Student: We have a minibinder of 88 residues, aimed at isopropylmalate/homocitrate/citramalate synthase from Nostocales, possibly just one domain of it.

Target sequence: MKKSNSTNRNDFIYPYGRYYGKVKPENLAFNANLQEFAQKLSFITGLETSGKLTPEEAYNQIEALWEQLKHSTKMLGIGNHDSDS

Starting binder: MEEEEEETEEEKEERRKRRKKRLKVILKFLRKLALDWVKDNGDDGKPLAFSLVRAILRVVLRQFGGDDDLEDIVDDFLEELEEELKRQ

Structure prediction before any mutation:
């Protein structure tokens, strides 16, 4: 009942961890990206523990996915430290 | 009372051990990635790195079924990670 549009204007001020359970368009896209990353992370680490990837190969693949996730997070404006307003 | 439908106690414990092992490998990679990110970006990276790792681990816990042991492991890891990131 006390939800108003003025709280939406402050979305980019707070760190993403506080608002993760809320339903917002940016949060939905970010959540999809997180789920994809987590699935690939689990798959790659499973290959590493079964001996099909070396630790170095697994890290390189995970690092590439991590960089993509960080980049998409910045483009969505989540956790904004960029003062380009 | 201890009878399971399909699995013996040994089979259940083996599955839990595999999940713990996978989780610990995931935590090791995430810690390294977050620490490296903050070393490269300083204050700009700290809140984002922690929030990303926390969000990722919530998805991982959901995939693993939300076992109480796994939740405790993740909570301890996040507390340690937050302190380490602040010291960077």
């Amino acid at each position: 009942m006390k939800k108003s549009n003025s709280t939406n204007r402050n979305d980019f001020i707070y760190p993403y961890g506080r608002y993760y359970g809320k339903v917002k368009p940016e949060n939905l896209a970010f959540n999809a990206n997180l789920q994809e990353f987590a699935q690939k992370l689990s798959f790659i680490t499973g290959l590493e523990t079964s001996g099909k990837l070396t630790p170095e190969e697994a890290y390189n693949q995970i690092e590439a996915l991590w960089e993509q996730l960080k980049h998409s997070t910045k483009m969505l404006g989540i956790g904004n430290h960029d003062s380009d307003s | 009372m201890e009878e399971e439908e399909e699995e013996t106690e040994e089979e259940k414990e083996e599955r839990r051990k595999r999940r713990k092992k996978r989780l610990k490998v995931i935590l090791k990679f995430l810690r390294k990635l977050a620490l490296d990110w903050v070393k490269d970006n300083g204050d700009d990276g700290k809140p984002l790195a922690f929030s990303l790792v926390r969000a990722i681990l919530r998805v991982v816990l959901r995939q693993f079924g939300g076992d109480d042991d796994l939740e405790d492991i993740v909570d301890d890891f996040l507390e340690e990670l937050e302190e380490e990131l602040k010291r960077q």

Where do they meet?

Tutor: Two binder helices lie against a mostly helical site. Helix 1 faces the target's L41, T45, Y59 and I62, helix 2 faces its F30, L34, A38 and L69, and both reach its W66. All structures and binding outcomes here are computational estimates, and none has been measured.

Student: Each step mutates the running best, initially the starting binder. In helix 2, I56 sits against the target's L34, F37, W66 and L69. What does I56->F do?

Tutor: It is predicted to be very harmful and is dropped. No reliable pose emerges, but a rigid ring may be too bulky for this hydrophobic pocket.

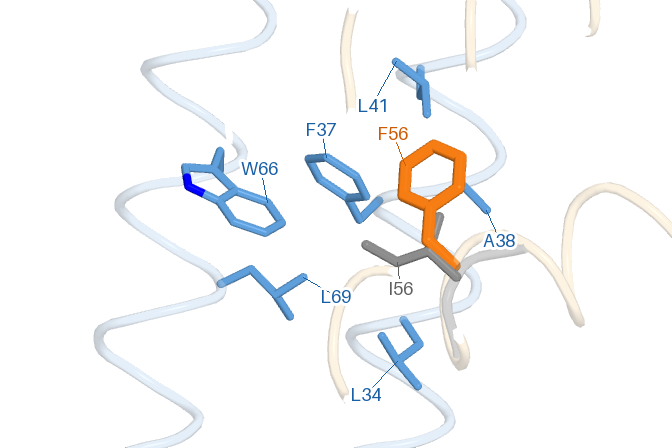
I56->F overlaid on the earlier pose near target L34, F37 and W66, with the old side chain gray, the new orange and target residues blue. Here and below, any dashes link polar atoms that lie close in one sampled model; the text follows the consensus of the predictions, so the two can differ.

Student: One turn away, the binder's L52 touches the target's F30, W66 and L69. How does L52->I fare?

Tutor: It scores level with the running best, so leucine stays. Isoleucine holds only W66, which suggests the other two contacts are dispensable.

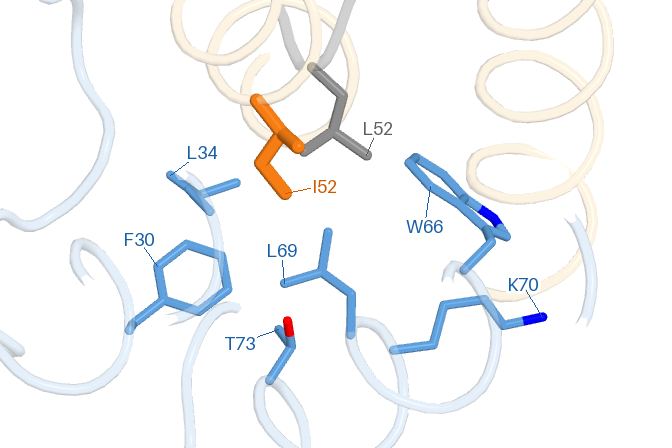
L52->I with target F30, W66 and L69.

Student: What about I26->Y with S51->G? I26, in helix 1, rests on the target's L41 and T45; S51, in helix 2, has no stable contact.

Tutor: This is expected to be a weaker binder and is set aside. Its pose is uncertain. Tyrosine might crowd the interface or glycine might loosen the helix, and the pair can't separate those effects.

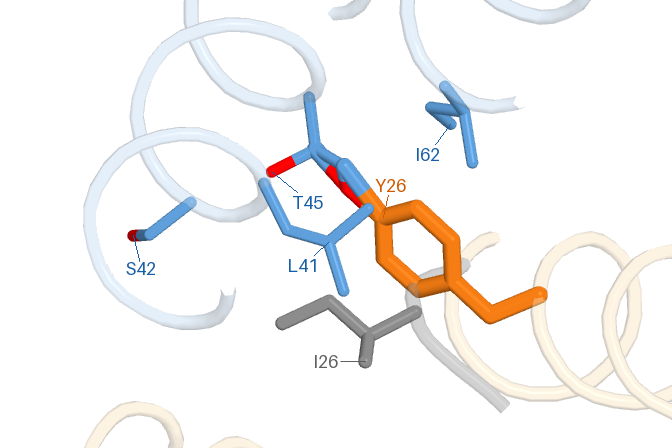
I26->Y with target L41, S42 and T45.

Student: Next come A34->S and Q63->H. A34, in helix 1, grazes the target's W66, while Q63, in helix 2, brushes its Q35, A38, Q39 and S42.

Tutor: The pair scores far below the running best and is discarded. With no dependable pose, contacts can't explain the loss, and either mutation could be responsible.

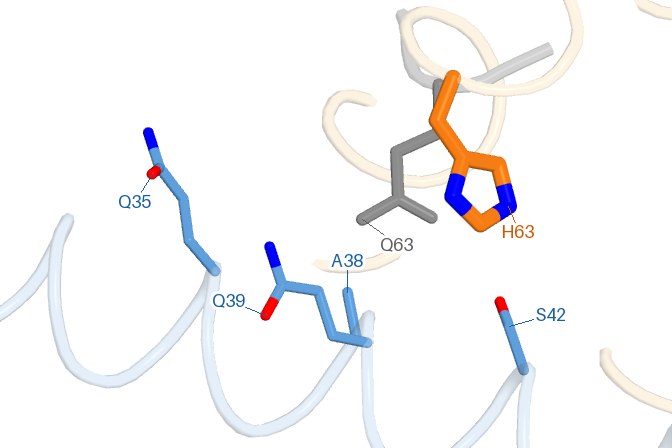
Q63->H overlaid on the earlier pose, with target Q35, A38, Q39 and S42.

Student: Back to the binder's L52, against the target's F30, W66 and L69. What happens with L52->V?

Tutor: It is predicted to be harmful, so leucine remains. Valine touches F30 and L34 but misses W66. The binder gains contacts with the target's T49 and I78, while its L33 and D36 lose hold of the target's Y59. Since isoleucine keeps W66 and is tolerated, reaching that ring may be what matters.

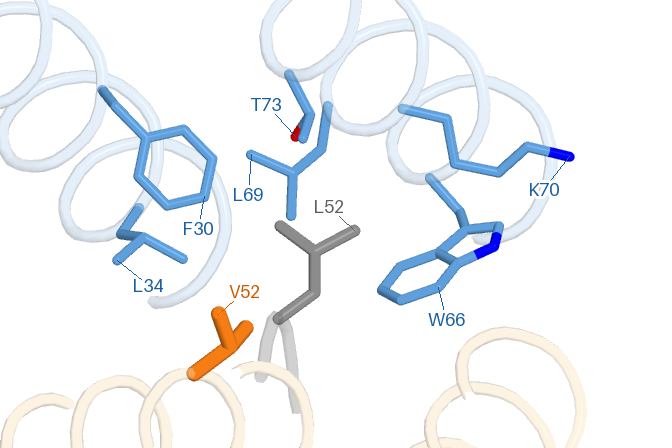
L52->V with target F30, L34 and W66.

Student: R62, in helix 2, has no lasting contact with the target. Does R62->Y matter?

Tutor: It is predicted to be harmless, but offers no gain and isn't kept. Tyrosine finds no steady partner either, probably explaining the indifference.

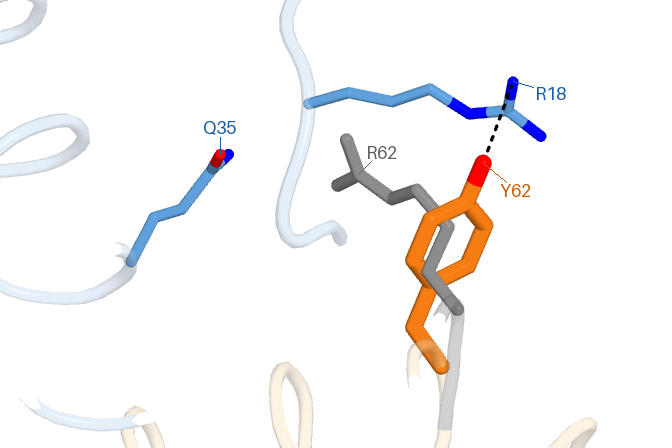
R62->Y with target R18 and Q35.

Student: And D44->G? That helix 2 aspartate also lacks a stable target contact.

Tutor: The variant scores about the same, leaving the running best unchanged. Glycine makes no steady contact, though the binder's K21 now meets the target's T49. This side chain seems to contribute little.

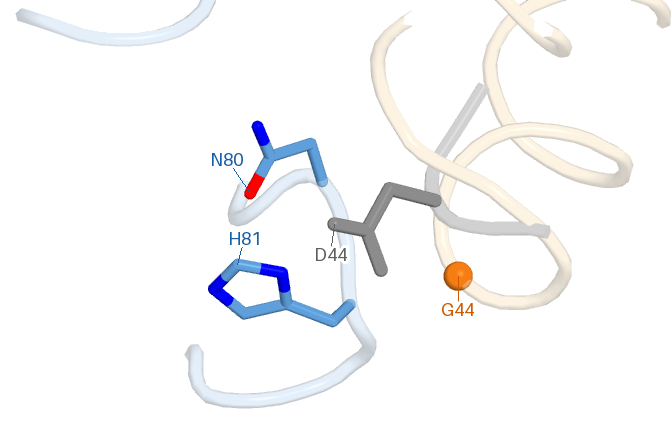
D44->G with target N80 and H81.

Student: In helix 1, V25 leans on the target's T45. What comes of V25->Y?

Tutor: We expect a weaker binder, so valine stays. Tyrosine keeps T45 and adds the target's E48. The contacts don't explain the drop, though the ring may fit poorly.

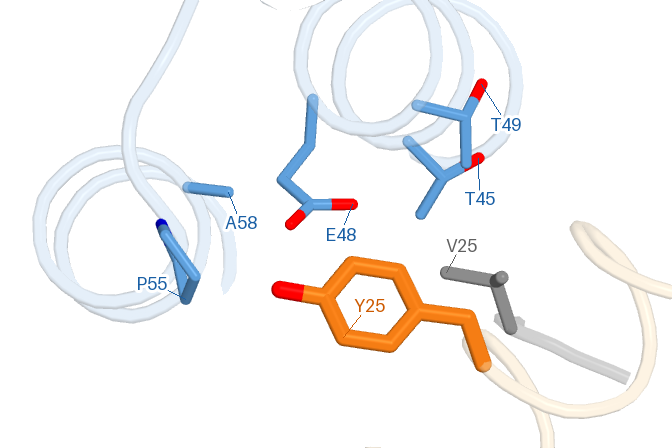
V25->Y with target T45, E48 and T49.

Student: How about V25->W, replacing that same valine against the target's T45?

Tutor: It scores below the running best and is dropped too. Tryptophan reaches the target's T45 and I62, but the binder's F29 loses T45 and its D36 loses a hydrogen bond to the target's Y59. Both aromatics suggest that bulk here disturbs the fit.

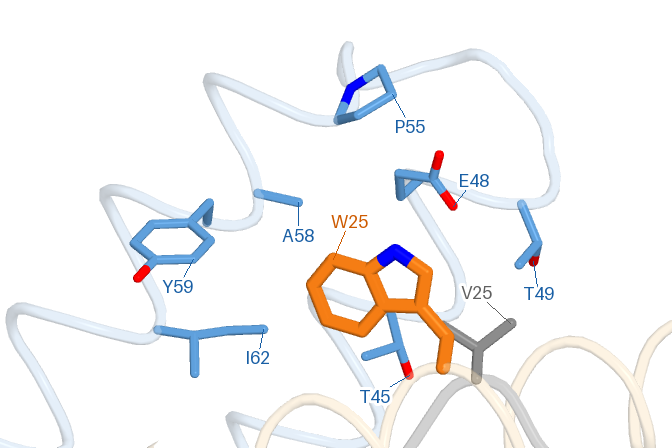
V25->W with target T45, Y59 and I62.

Student: What does I56->M do in the pocket that the binder's I56 occupies, lined by the target's L34, F37, W66 and L69?

Tutor: The mutation is predicted to be harmful and isn't retained. Methionine touches the same four residues, so the contacts alone give no explanation. Taken with phenylalanine, it suggests that the pocket prefers isoleucine's compact, branched shape.

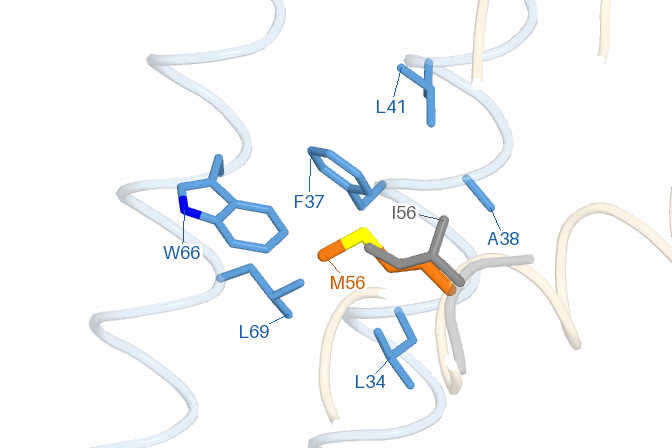
I56->M with target L34, F37, W66 and L69.

Student: D36, in helix 1, hydrogen-bonds to the target's Y59. What about D36->W?

Tutor: That is expected to be a weaker binder, so aspartate remains. The pose is unreliable. Tryptophan can't accept the hydrogen bond, and its size may also be awkward here.

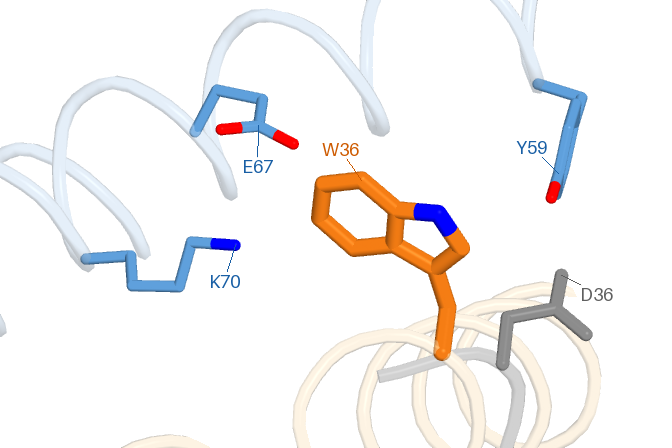
D36->W with target Y59, E67 and K70.

Student: Now F29->V comes with Q63->H. In helix 1, F29 spans the target's T45, A58, Y59 and I62; the binder's Q63 skims the target's Q35, A38, Q39 and S42.

Tutor: Together they score below the running best, and neither is kept. Valine retains only Y59 and I62, histidine settles against A38 and Q39, and the binder's D36 loses its hydrogen bond. Losing the ring's broad coverage is a plausible cause, but histidine could share the blame.

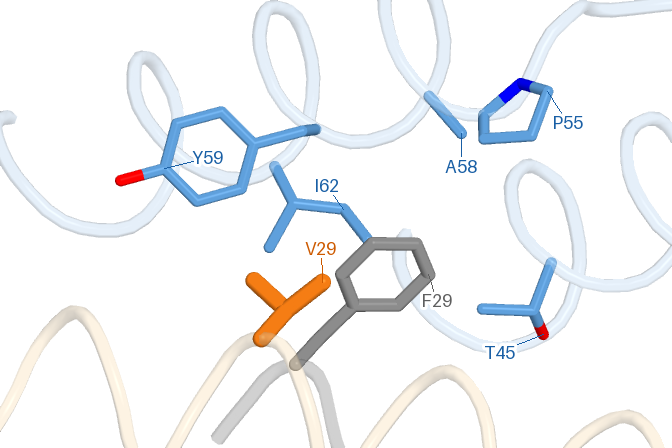
F29->V with target T45, A58, Y59 and I62.

Student: What if R18->F, in helix 1, accompanies D44->G? Neither old residue touches the target steadily.

Tutor: The pair is predicted to be harmless, without improving anything, and is left behind. Phenylalanine meets the target's T49, while glycine remains unengaged. The binder's D36 loses its hydrogen bond and its I56 loses the target's L69, so gains and losses may cancel.

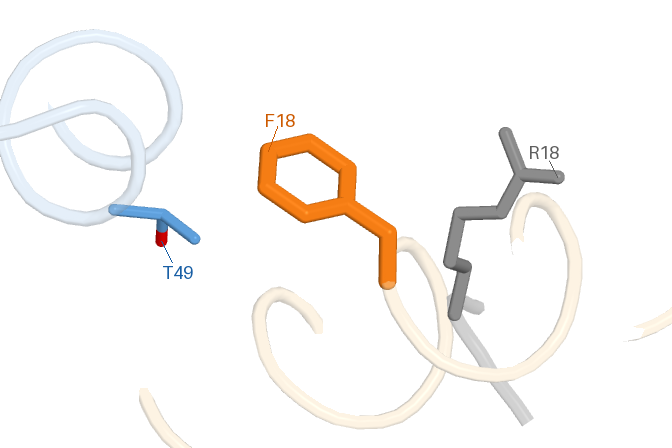
R18->F with target T49.

Student: W37, in helix 1, lies against the target's K70. How does W37->I do?

Tutor: It is predicted to be harmful, and tryptophan stays. Isoleucine touches the target's W66 instead, and the binder's D40 forms a salt bridge with K70. However, the binder's L33 loses the target's Y59 and E63, and the D36 hydrogen bond disappears. A broad ring along lysine's hydrocarbon stem may help seat this helix.

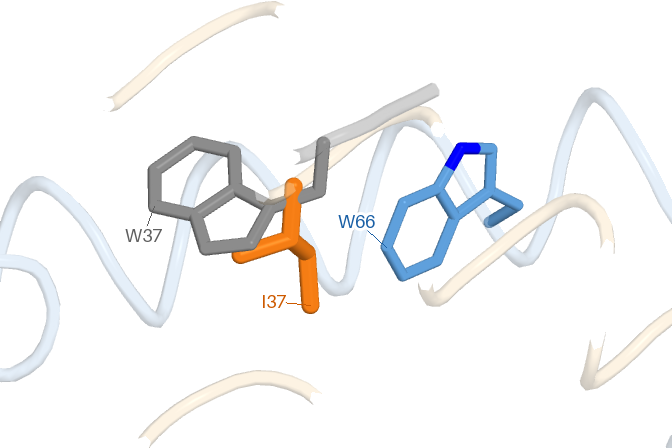
W37->I with target W66, the old binder overlaid on the new pose.

Student: The binder's I26 rests on the target's L41 and T45. What does I26->S bring?

Tutor: It scores above the starting binder and becomes the running best. Serine keeps L41 but no longer lies against T45. A smaller side chain may let the helix settle more comfortably, which would also fit the earlier result for the pair containing tyrosine.

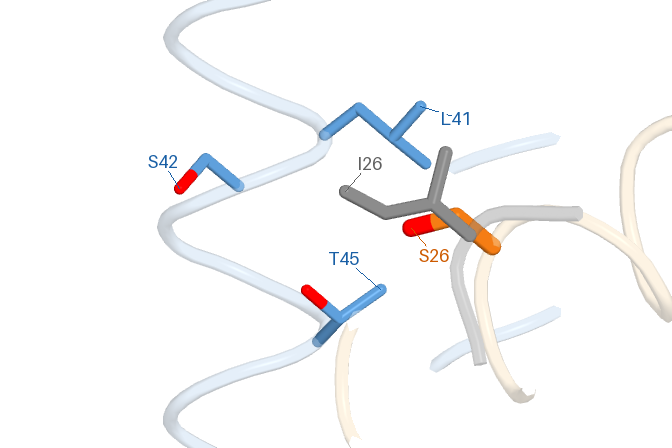
I26->S with target L41, S42 and T45.

Student: In that design, R22 of helix 1 touches the target's G46. What about R22->Q?

Tutor: It is expected to be a stronger binder and takes over as the running best. Glutamine lies against the target's T45 and G46 and hydrogen-bonds to the backbone of its S42. The binder's V59 also regains the target's Q35. The shorter, neutral side chain probably suits this close approach, with its amide providing an anchor.

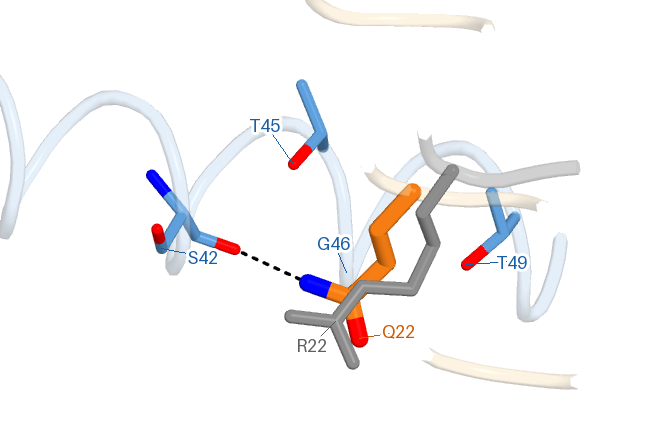
R22->Q with target S42, T45 and G46.

Student: On that background, R18->F is paired with N41->E, both in helix 1. R18 has no stable contact, and N41 only grazes the target's K74.

Tutor: The pair is predicted to be helpful and is carried forward. Phenylalanine covers the target's G46, T49 and S50, and glutamate forms a salt bridge with K74. The ring could exploit a shallow surface while the opposite charges attract. Neither earns the credit alone, since R18->F previously had a different partner and background.

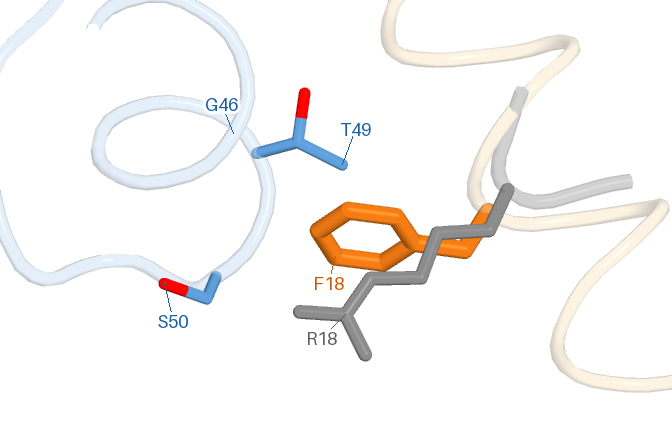
R18->F with target G46, T49 and S50.

Student: Which design is best overall?

Tutor: This latest one, carrying I26->S, R22->Q, R18->F and N41->E. It scores far above the start, and its interface is predicted with confidence.

Final binder: MEEEEEETEEEKEERRKFRKKQLKVSLKFLRKLALDWVKDEGDDGKPLAFSLVRAILRVVLRQFGGDDDLEDIVDDFLEELEEELKRQ

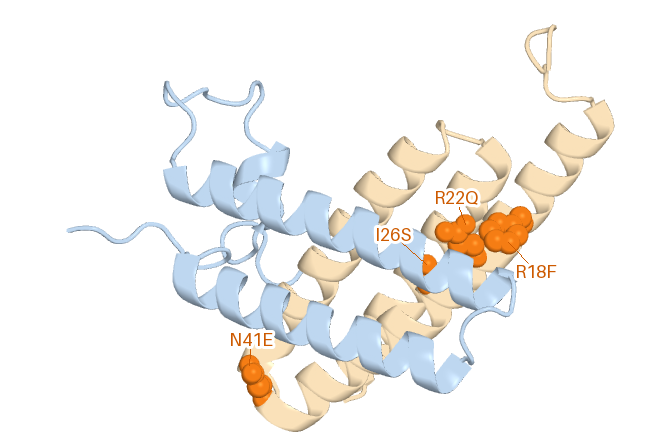
The final complex, with the target pale blue, the binder pale orange and side chains that differ from the start as orange spheres.

Student: So what does this target want from a binder?

Tutor: The predictions favor a closely fitted hydrophobic core. On helix 2, that means isoleucine at 56, against the target's L34, F37, W66 and L69, and leucine or isoleucine at 52, reaching W66. On helix 1, the best design keeps F29 and L33 against the target's Y59, and W37 along its K70.

Around the target's T45, they favor modest side chains on the binder: valine at 25, serine at 26 and glutamine at 22. The latter two both hydrogen-bond to T45 in the final model. Farther out, the binder's F18 and E41 are favored as a pair, supplying a ring over the target's T49 and a negative charge beside its K74.

They argue against large aromatics at binder positions 25, 36 and 56, methionine at 56, valine at 52 and isoleucine at 37. The mutations tried at 44 and 62 make little difference. Extra contacts alone don't ensure stronger predicted binding; the side chain's size and shape have to suit its place.